# A minibinder against a bacterial PBP domain-containing protein

The starting design was a 66-residue helical minibinder that lay against a helix and nearby loop of its target, a bacterial PBP domain-containing protein. All structures here were computed rather than measured, so every effect on binding is a prediction.

Target sequence: MTTTNKILFGLLIWAASANGQVAVIAHKAAPLDSLTKAQLLDYYSCEVKHWSKNQPVLVVDLKQQSEAKAAFYRFLGITASRMKSIWLKKLLMGEGVEPLVVKSEEEMLKKVASTPGALGFISADKVTDEVKTLLRITSTEKQP

Starting binder sequence: SDIEEVKRLLNEAAEKAKASGDPRLIDIAARGVSMFESMLENMGVKDEALRQKIGDQRRFLEEIEQ

The predicted pose of the binder on its target:
Amino acid sequence: MTTTNKILFGLLIWAASANGQVAVIAHKAAPLDSLTKAQLLDYYSCEVKHWSKNQPVLVVDLKQQSEAKAAFYRFLGITASRMKSIWLKKLLMGEGVEPLVVKSEEEMLKKVASTPGALGFISADKVTDEVKTLLRITSTEKQP
Amino acid sequence: SDIEEVKRLLNEAAEKAKASGDPRLIDIAARGVSMFESMLENMGVKDEALRQKIGDQRRFLEEIEQ
């Protein structure tokens, strides 16, 4: 019986996943344990503005250009610039929605960990137990 | 287009801020200008006339904030 070959195959998948993933992260108090792509788009575009009756979604954007940011927006099927135009239109139309902005992935982690309702993204290898991971995004390109 | 729609909305926000003098409307318009400038820069937009108009709006909003 050749059960040992399946274990080795599983280890290969684990290593590949570590190099190409972006984690969608939320504050630990978030009432969801996972998101679909469609839900993520609705939250990030501010089409759905609340996690629950009393908890607004606080979208966090990364100012710094990075492979994680590129992979995140590519997964959503929308450019960062188009998303920014959506936020800007909602702001200017008086809908009162504006993203929180952080300069780095270190700041992203700290902001999401400390802010109830926060929703953000980070390179998967930088995630800690301080935040809840709702979704992992796999990229076909390596991130150096 | 997103650029033309944002440009129209930003002009409207700036005019409301100018007419009212309301600090909240001025803040919204100023934040809108900054976000639009960042959006255009990230897109690599080279329209000099558009950049000049936006720069003029930023300077105007800065003046009435004083």

On binder helix 1, Asp2 and Glu5 paired with basic target side chains, while Val6, Leu9 and Leu10 covered a patch formed by target Leu88, Lys89, Leu92 and Met93. On binder helix 2, Ile28, Arg31, Met35, Phe36, Met39 and Met43 followed the target from Leu91 back to Ser81, with Arg31 and Met35 also reaching Glu98 in a target loop.

Each mutant was made from, and compared with, the best design up to that point, called the reference.

## Helix 2 and the amino terminus

Benchmarked against the starting reference, the p.Arg31Phe + p.Met43Gly mutant ranked far lower for predicted binding. Binder Arg31 had rested on target Leu91 and formed a salt bridge with Glu98, while binder Met43 had touched target Ser81. The mutant could not be placed reliably on the target. Phenylalanine has no charge to offer a glutamate, and glycine both removes a side chain and loosens a helix, so either substitution could have contributed.

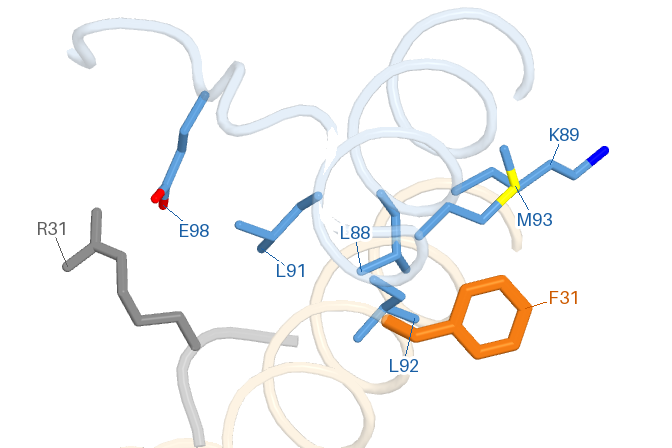
Binder p.Arg31Phe overlaid on the earlier pose, with the old side chain in gray, the new one in orange and target residues, including Leu91 and Glu98, in blue. Dashes in these pictures mark polar contacts in a single prediction; only those that persist from model to model count as bonds in the text.

In the p.Arg31Val + p.Met35Leu mutant, predicted recognition of the target was far poorer. Binder Met35 had lain against target Trp87, Leu88 and Glu98. Leucine preserved its hydrophobic character, whereas valine at 31 could not preserve the salt bridge. No dependable arrangement emerged, and the two effects could not be separated.

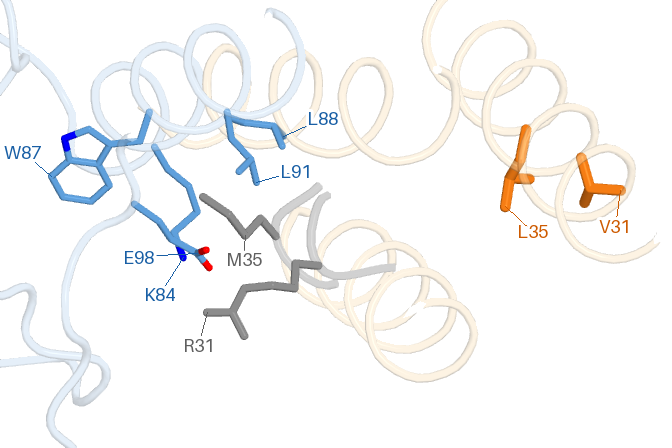
Binder p.Arg31Val + p.Met35Leu overlaid on the earlier pose, near target Trp87, Leu88, Leu91 and Glu98.

With p.Asp2Gly on the binder, predicted binding went down relative to the reference. The aspartate had formed salt bridges with target Arg82 and Lys89 and a hydrogen bond to Ser85. The mutant's placement was uncertain, but glycine can supply none of these side-chain interactions, so helix 1 probably lost a polar anchor.

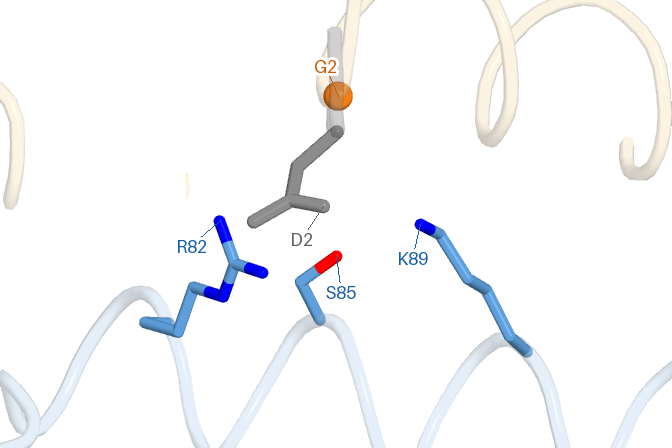
Binder p.Asp2Gly beside target Arg82, Ser85 and Lys89.

Compared with the reference, p.Arg31Phe alone ranked far lower for predicted binding. Again there was no trustworthy pose, but this time the loss belonged to a single substitution. Arginine offers both a hydrocarbon stem for target Leu91 and a positive tip for Glu98, a combination that a rigid, neutral ring presumably could not replace.

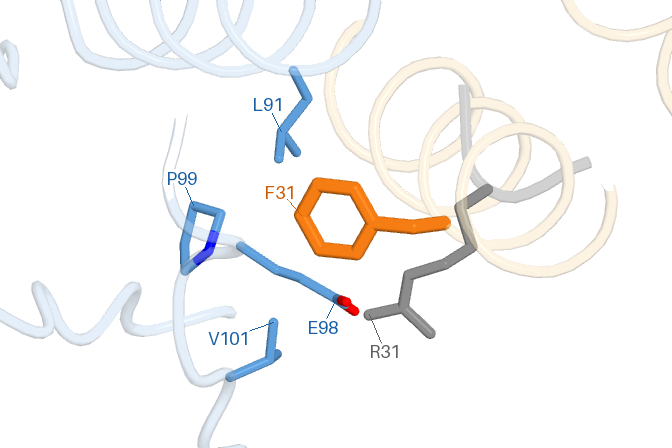
Binder p.Arg31Phe with target Leu91, Glu98, Pro99 and Val101.

In the p.Met35Gln + p.Phe36Asp mutant, modelled recognition was much poorer. Both original binder residues had covered target Leu88, and the new complex could not be modelled with confidence. Burying polar groups without partners costs them their interactions with water, which may explain why this pair suited the hydrophobic centre so badly. The starting design remained the reference.

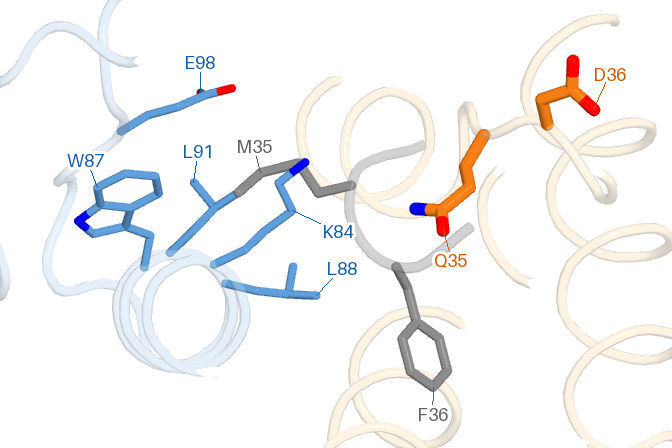
Binder p.Met35Gln + p.Phe36Asp overlaid on the earlier pose, near target Trp87 and Leu88.

## The polar edge and the Leu88 patch

With p.Asn42Glu on the binder, predicted binding went up. Asparagine had only grazed target Lys84. Glutamate formed a salt bridge with target Lys69, hydrogen-bonded to Gln65, and settled against Ala80, Ser81 and Lys84. Its extra length and negative charge apparently let it engage this lysine-rich edge. The mutant became the reference.

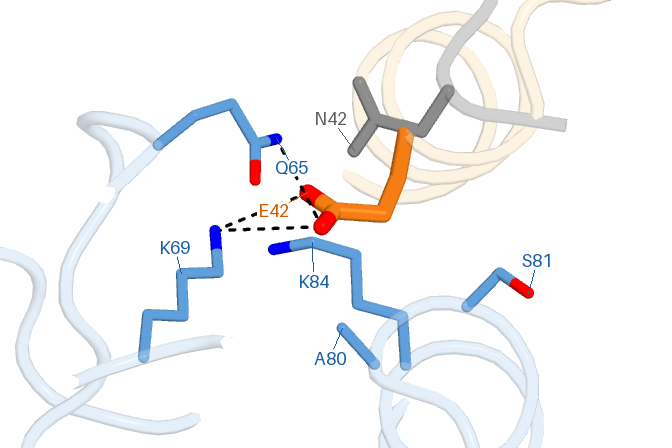
Binder p.Asn42Glu among target Gln65, Lys69, Ala80, Ser81 and Lys84.

Benchmarked against that reference, p.Val6Gly + p.Phe36Leu ranked higher for predicted binding. Binder Val6 had touched target Leu88 and Lys89, whereas glycine scarcely reached Leu88. Binder Leu36 kept the phenylalanine's contact with target Leu88, and binder Met35 gained one with target Pro99. Smaller side chains may have let the helices settle differently, although the contacts did not clearly explain the gain. Both substitutions were carried forward.

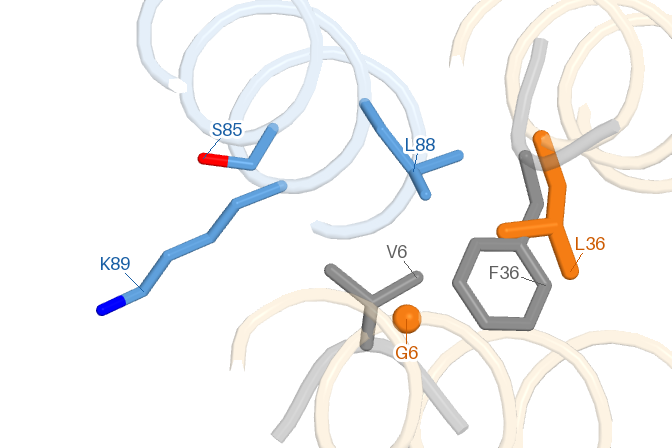
Binder p.Val6Gly + p.Phe36Leu opposite target Ser85, Leu88 and Lys89.

In the p.Met35Asp + p.Glu42Lys mutant, predicted recognition was far poorer. No reliable pose was found. In the reference geometry, aspartate would have faced target Trp87, Leu88 and the acidic Glu98, while lysine would have faced target Lys69 and Lys84. Charge repulsion was plausible at both sites, as was the loss of methionine's packing.

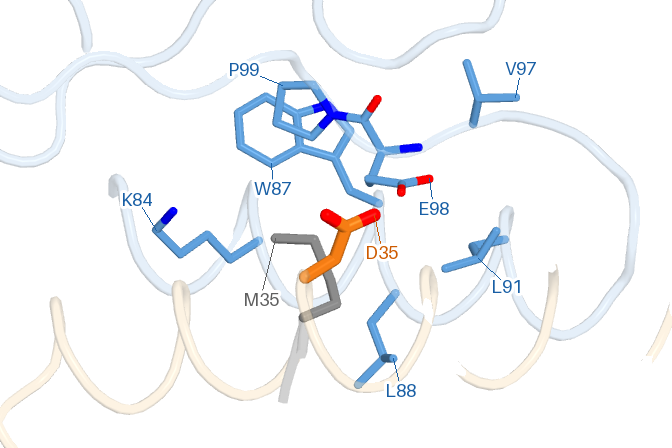
Binder p.Met35Asp overlaid on the earlier pose, near target Trp87, Leu88 and Glu98.

Reverting the binder with p.Glu42Asn sent predicted binding sharply down. The links to target Gln65 and Lys69 disappeared, and asparagine merely brushed Ser81 and Lys84. Binder Met35, Glu41 and Met43 also lost contact with target Pro99, Lys63 and Ser81, respectively, although binder Glu5 gained packing against target Lys89. Glutamate at 42 thus seemed to help seat the surrounding stretch of helix.

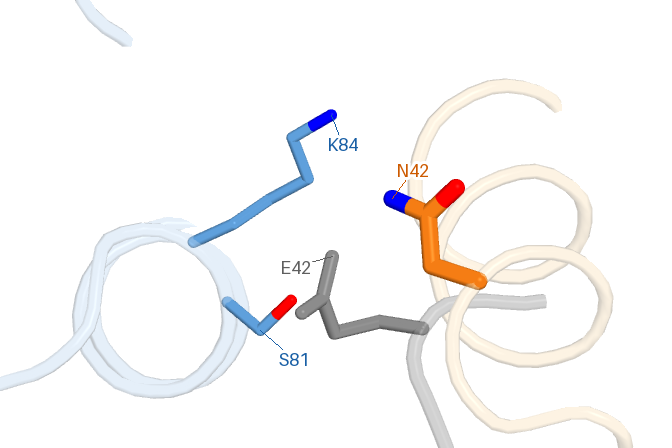
Binder p.Glu42Asn near target Ser81 and Lys84, with the old binder overlaid on the new pose.

Set against the reference, p.Glu41Trp ranked far lower for predicted binding. Binder Glu41 had formed a salt bridge with target Lys63, but tryptophan found no lasting partner. The bridge between binder Glu5 and target Lys89 was lost too. A large aromatic surface was apparently no substitute for a complementary charge here.

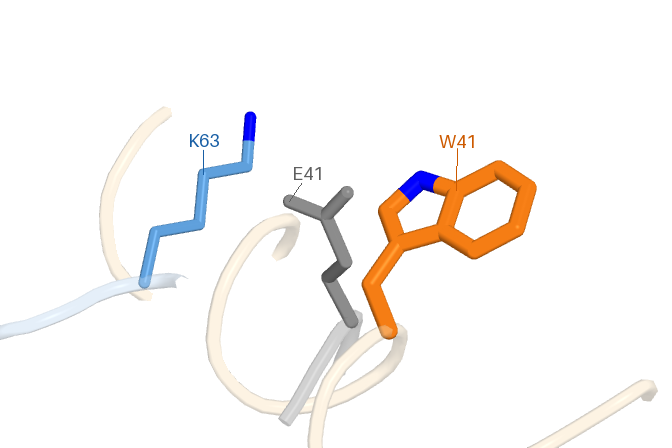
Binder p.Glu41Trp beside target Lys63.

In the p.Gly6Ser mutant, predicted recognition was intact, at about the reference level. Serine made fuller contact with target Leu88 than glycine had, while binder Leu36 lost its contact with that same leucine. The two changes may have offset each other, and the reference kept glycine.

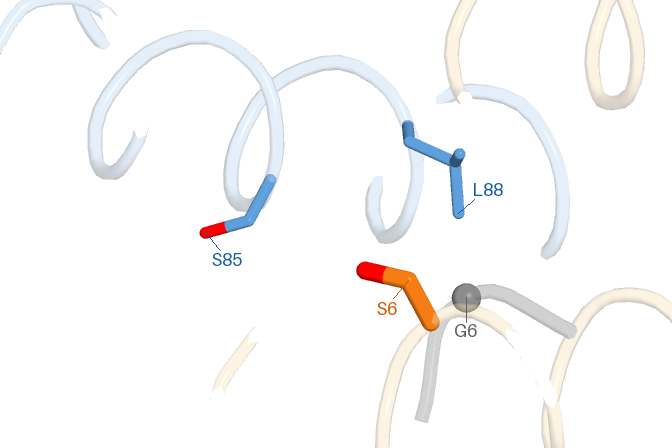
Binder p.Gly6Ser near target Ser85 and Leu88.

## The middle of helix 2

With p.Arg31Phe + p.Met35Leu on the binder, predicted binding fell steeply. The pose shifted: binder residue 31 left target Leu91 and Glu98 for Lys84, Trp87, Leu88 and Pro99, where binder Met35 had sat, and Leu35 moved along to target Ser81, Lys84 and Ser85. Helix 1 exchanged contacts as well, with binder Glu12 replacing Leu10 against target Leu92. The ring found a hydrophobic site, but seemingly at the cost of the salt bridge and the original alignment.

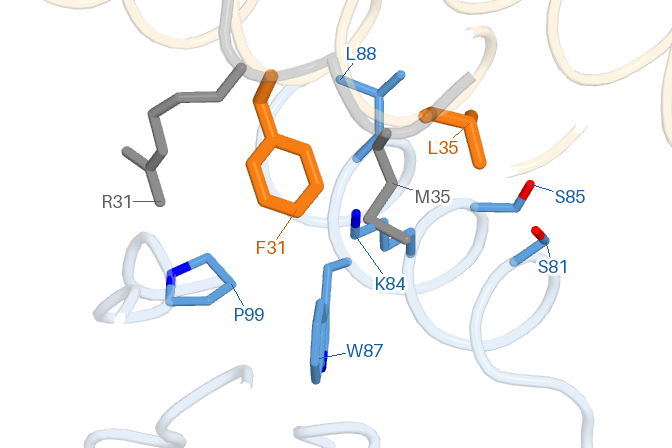
Binder p.Arg31Phe + p.Met35Leu near target Lys84, Trp87 and Leu88, with the old binder overlaid on the new pose.

Compared with the reference, p.Ala29Glu + p.Glu42Gln ranked far lower for predicted binding. Binder Ala29 had lain just within reach of target Leu92, and the mutant's position was uncertain. Glutamine at 42 has glutamate's length but lacks the charge that paired with target Lys69. That loss may have mattered, as may the larger, charged residue at 29 beside a leucine.

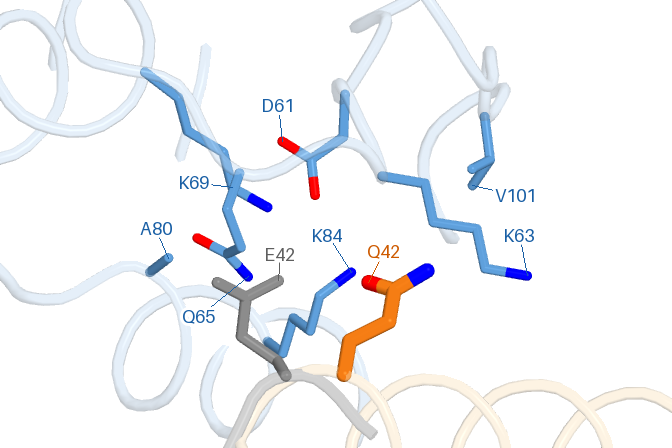
Binder p.Glu42Gln overlaid on the earlier pose, near target Gln65, Lys69 and Lys84.

In the p.Met35Leu + p.Leu36Phe mutant, predicted recognition was better. Binder Leu35 kept methionine's contacts with target Lys84, Trp87 and Leu88 but gave up Glu98 and Pro99. The restored binder Phe36 lay on target Leu88, and binder Ser38 gained packing against target Lys84. The pair may have fitted the hydrophobic centre more snugly, though neither could be credited alone. This mutant became the reference, which suggested that the earlier Leu35 mutants had suffered mainly from their substitutions at 31.

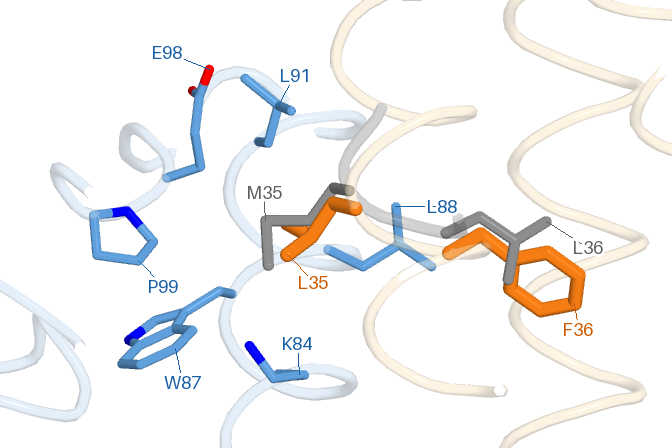
Binder p.Met35Leu + p.Leu36Phe facing target Lys84, Trp87 and Leu88.

## The flanks of the hydrophobic centre

With p.Arg31Val + p.Ser38Asp on the binder, predicted binding went down. Valine still touched target Leu91 and Glu98, but without a salt bridge, and binder Ile28 lost contact with target Leu92. Aspartate at 38 stayed against target Lys84, trading serine's hydrogen bond there for a salt bridge with Lys63. Binder Glu42 also gained a bridge to target Lys84. These new charge pairs apparently did not make up for the losses.

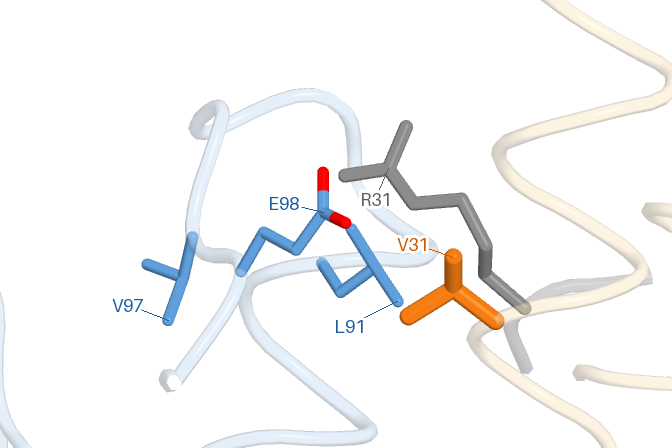
Binder p.Arg31Val beside target Leu91, Val97 and Glu98.

Benchmarked against the reference, p.Arg31Glu + p.Glu42Leu ranked far lower for predicted binding. No convincing complex emerged. In the reference geometry, one substitution would have set an acid opposite target Glu98, and the other would have deprived target Gln65 and Lys69 of their polar partner, probably weakening both flanks at once.

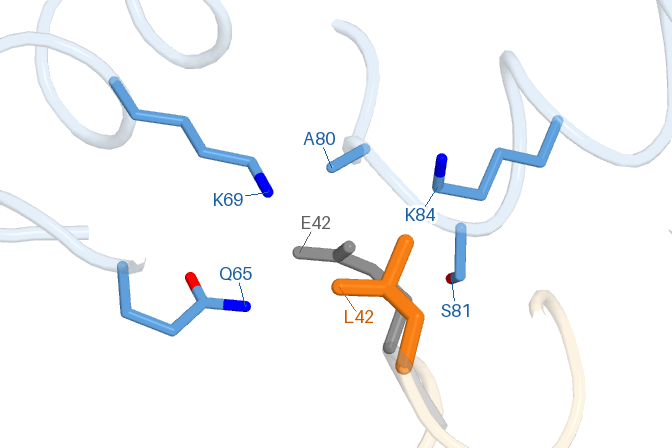
Binder p.Glu42Leu overlaid on the earlier pose, near target Gln65, Lys69 and Lys84.

In the p.Ala30Arg + p.Ser38Asp mutant, predicted recognition was essentially unchanged. Binder position 30 had no persistent target contact before or after. Binder Asp38 again paired with target Lys63, and binder Glu42 with target Lys84. Because Asp38 was tolerated with Arg31 present, valine was the likelier cause of the decline in p.Arg31Val + p.Ser38Asp. Neither substitution was kept.

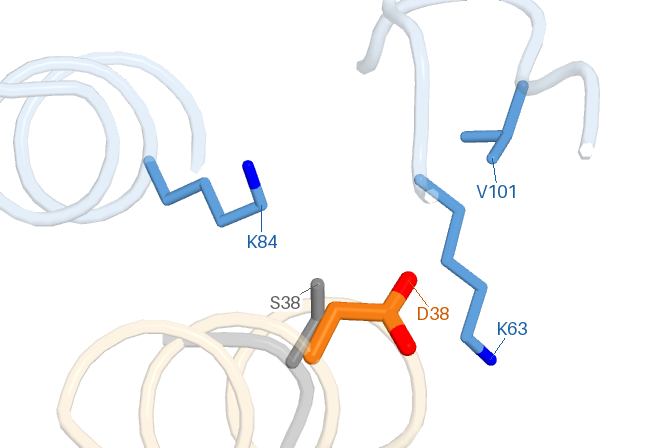
Binder p.Ser38Asp with target Lys63, Lys84 and Val101.

With p.Ile28Leu + p.Ser38Tyr on the binder, predicted binding stayed roughly flat. Leucine at 28 retained target Leu91 but not Leu92. Tyrosine hydrogen-bonded to target Asp61 instead of Lys84 and lay across Lys63, Lys84 and Val101. Binder Leu35 exchanged target Lys84 for Glu98, binder Glu42 gained a bridge to target Lys84, and binder Met39 lost target Ser81. Gains and losses may have balanced, and the reference was retained.

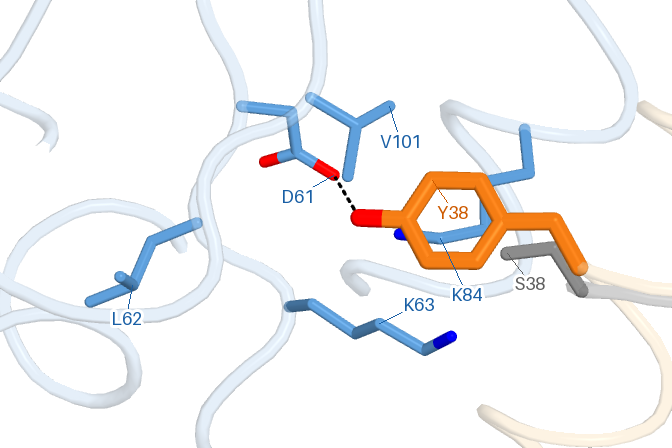
Binder p.Ser38Tyr among target Asp61, Lys63, Lys84 and Val101.

## The whole interface

The best design overall carried p.Val6Gly + p.Met35Leu + p.Asn42Glu, with position 36 back at its original phenylalanine. It ranked far above the start for predicted binding, and its interface was modelled with confidence.

Final binder sequence: SDIEEGKRLLNEAAEKAKASGDPRLIDIAARGVSLFESMLEEMGVKDEALRQKIGDQRRFLEEIEQ

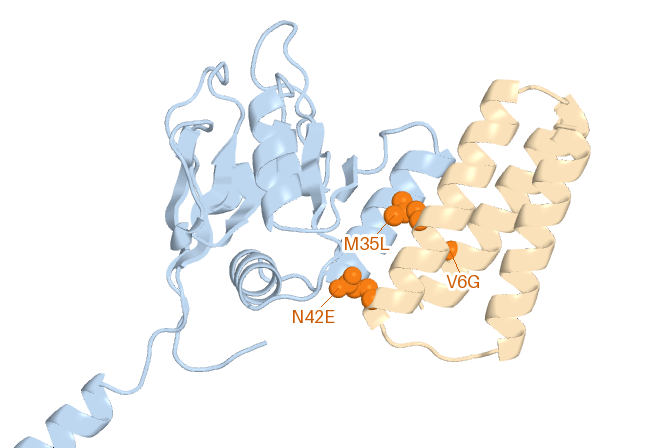
The final complex, with the target in pale blue, the binder in pale orange and the side chains that differ from the start as orange spheres.

The predictions favored a hydrophobic centre flanked by complementary charges. Binder Leu35 and Phe36 covered the patch around target Trp87 and Leu88, supported by nonpolar side chains at binder positions 9, 10, 28, 39 and 43. One flank called for arginine at 31, facing target Leu91 and Glu98, and the other for glutamate at 42, reaching target Gln65 and Lys69. Aspartate at 2, near target Arg82, was preferred to glycine. Glutamate at 41 was preferred to tryptophan, although its salt bridge was not among the final contacts.

Binder position 6 accepted glycine or serine, and 38 accepted serine, aspartate or tyrosine in the combinations tried, so added contacts did not guarantee better predicted binding. The predictions argued against replacing binder Arg31 or Glu42, placing polar or charged side chains in the hydrophobic centre, and setting like charges opposite each other.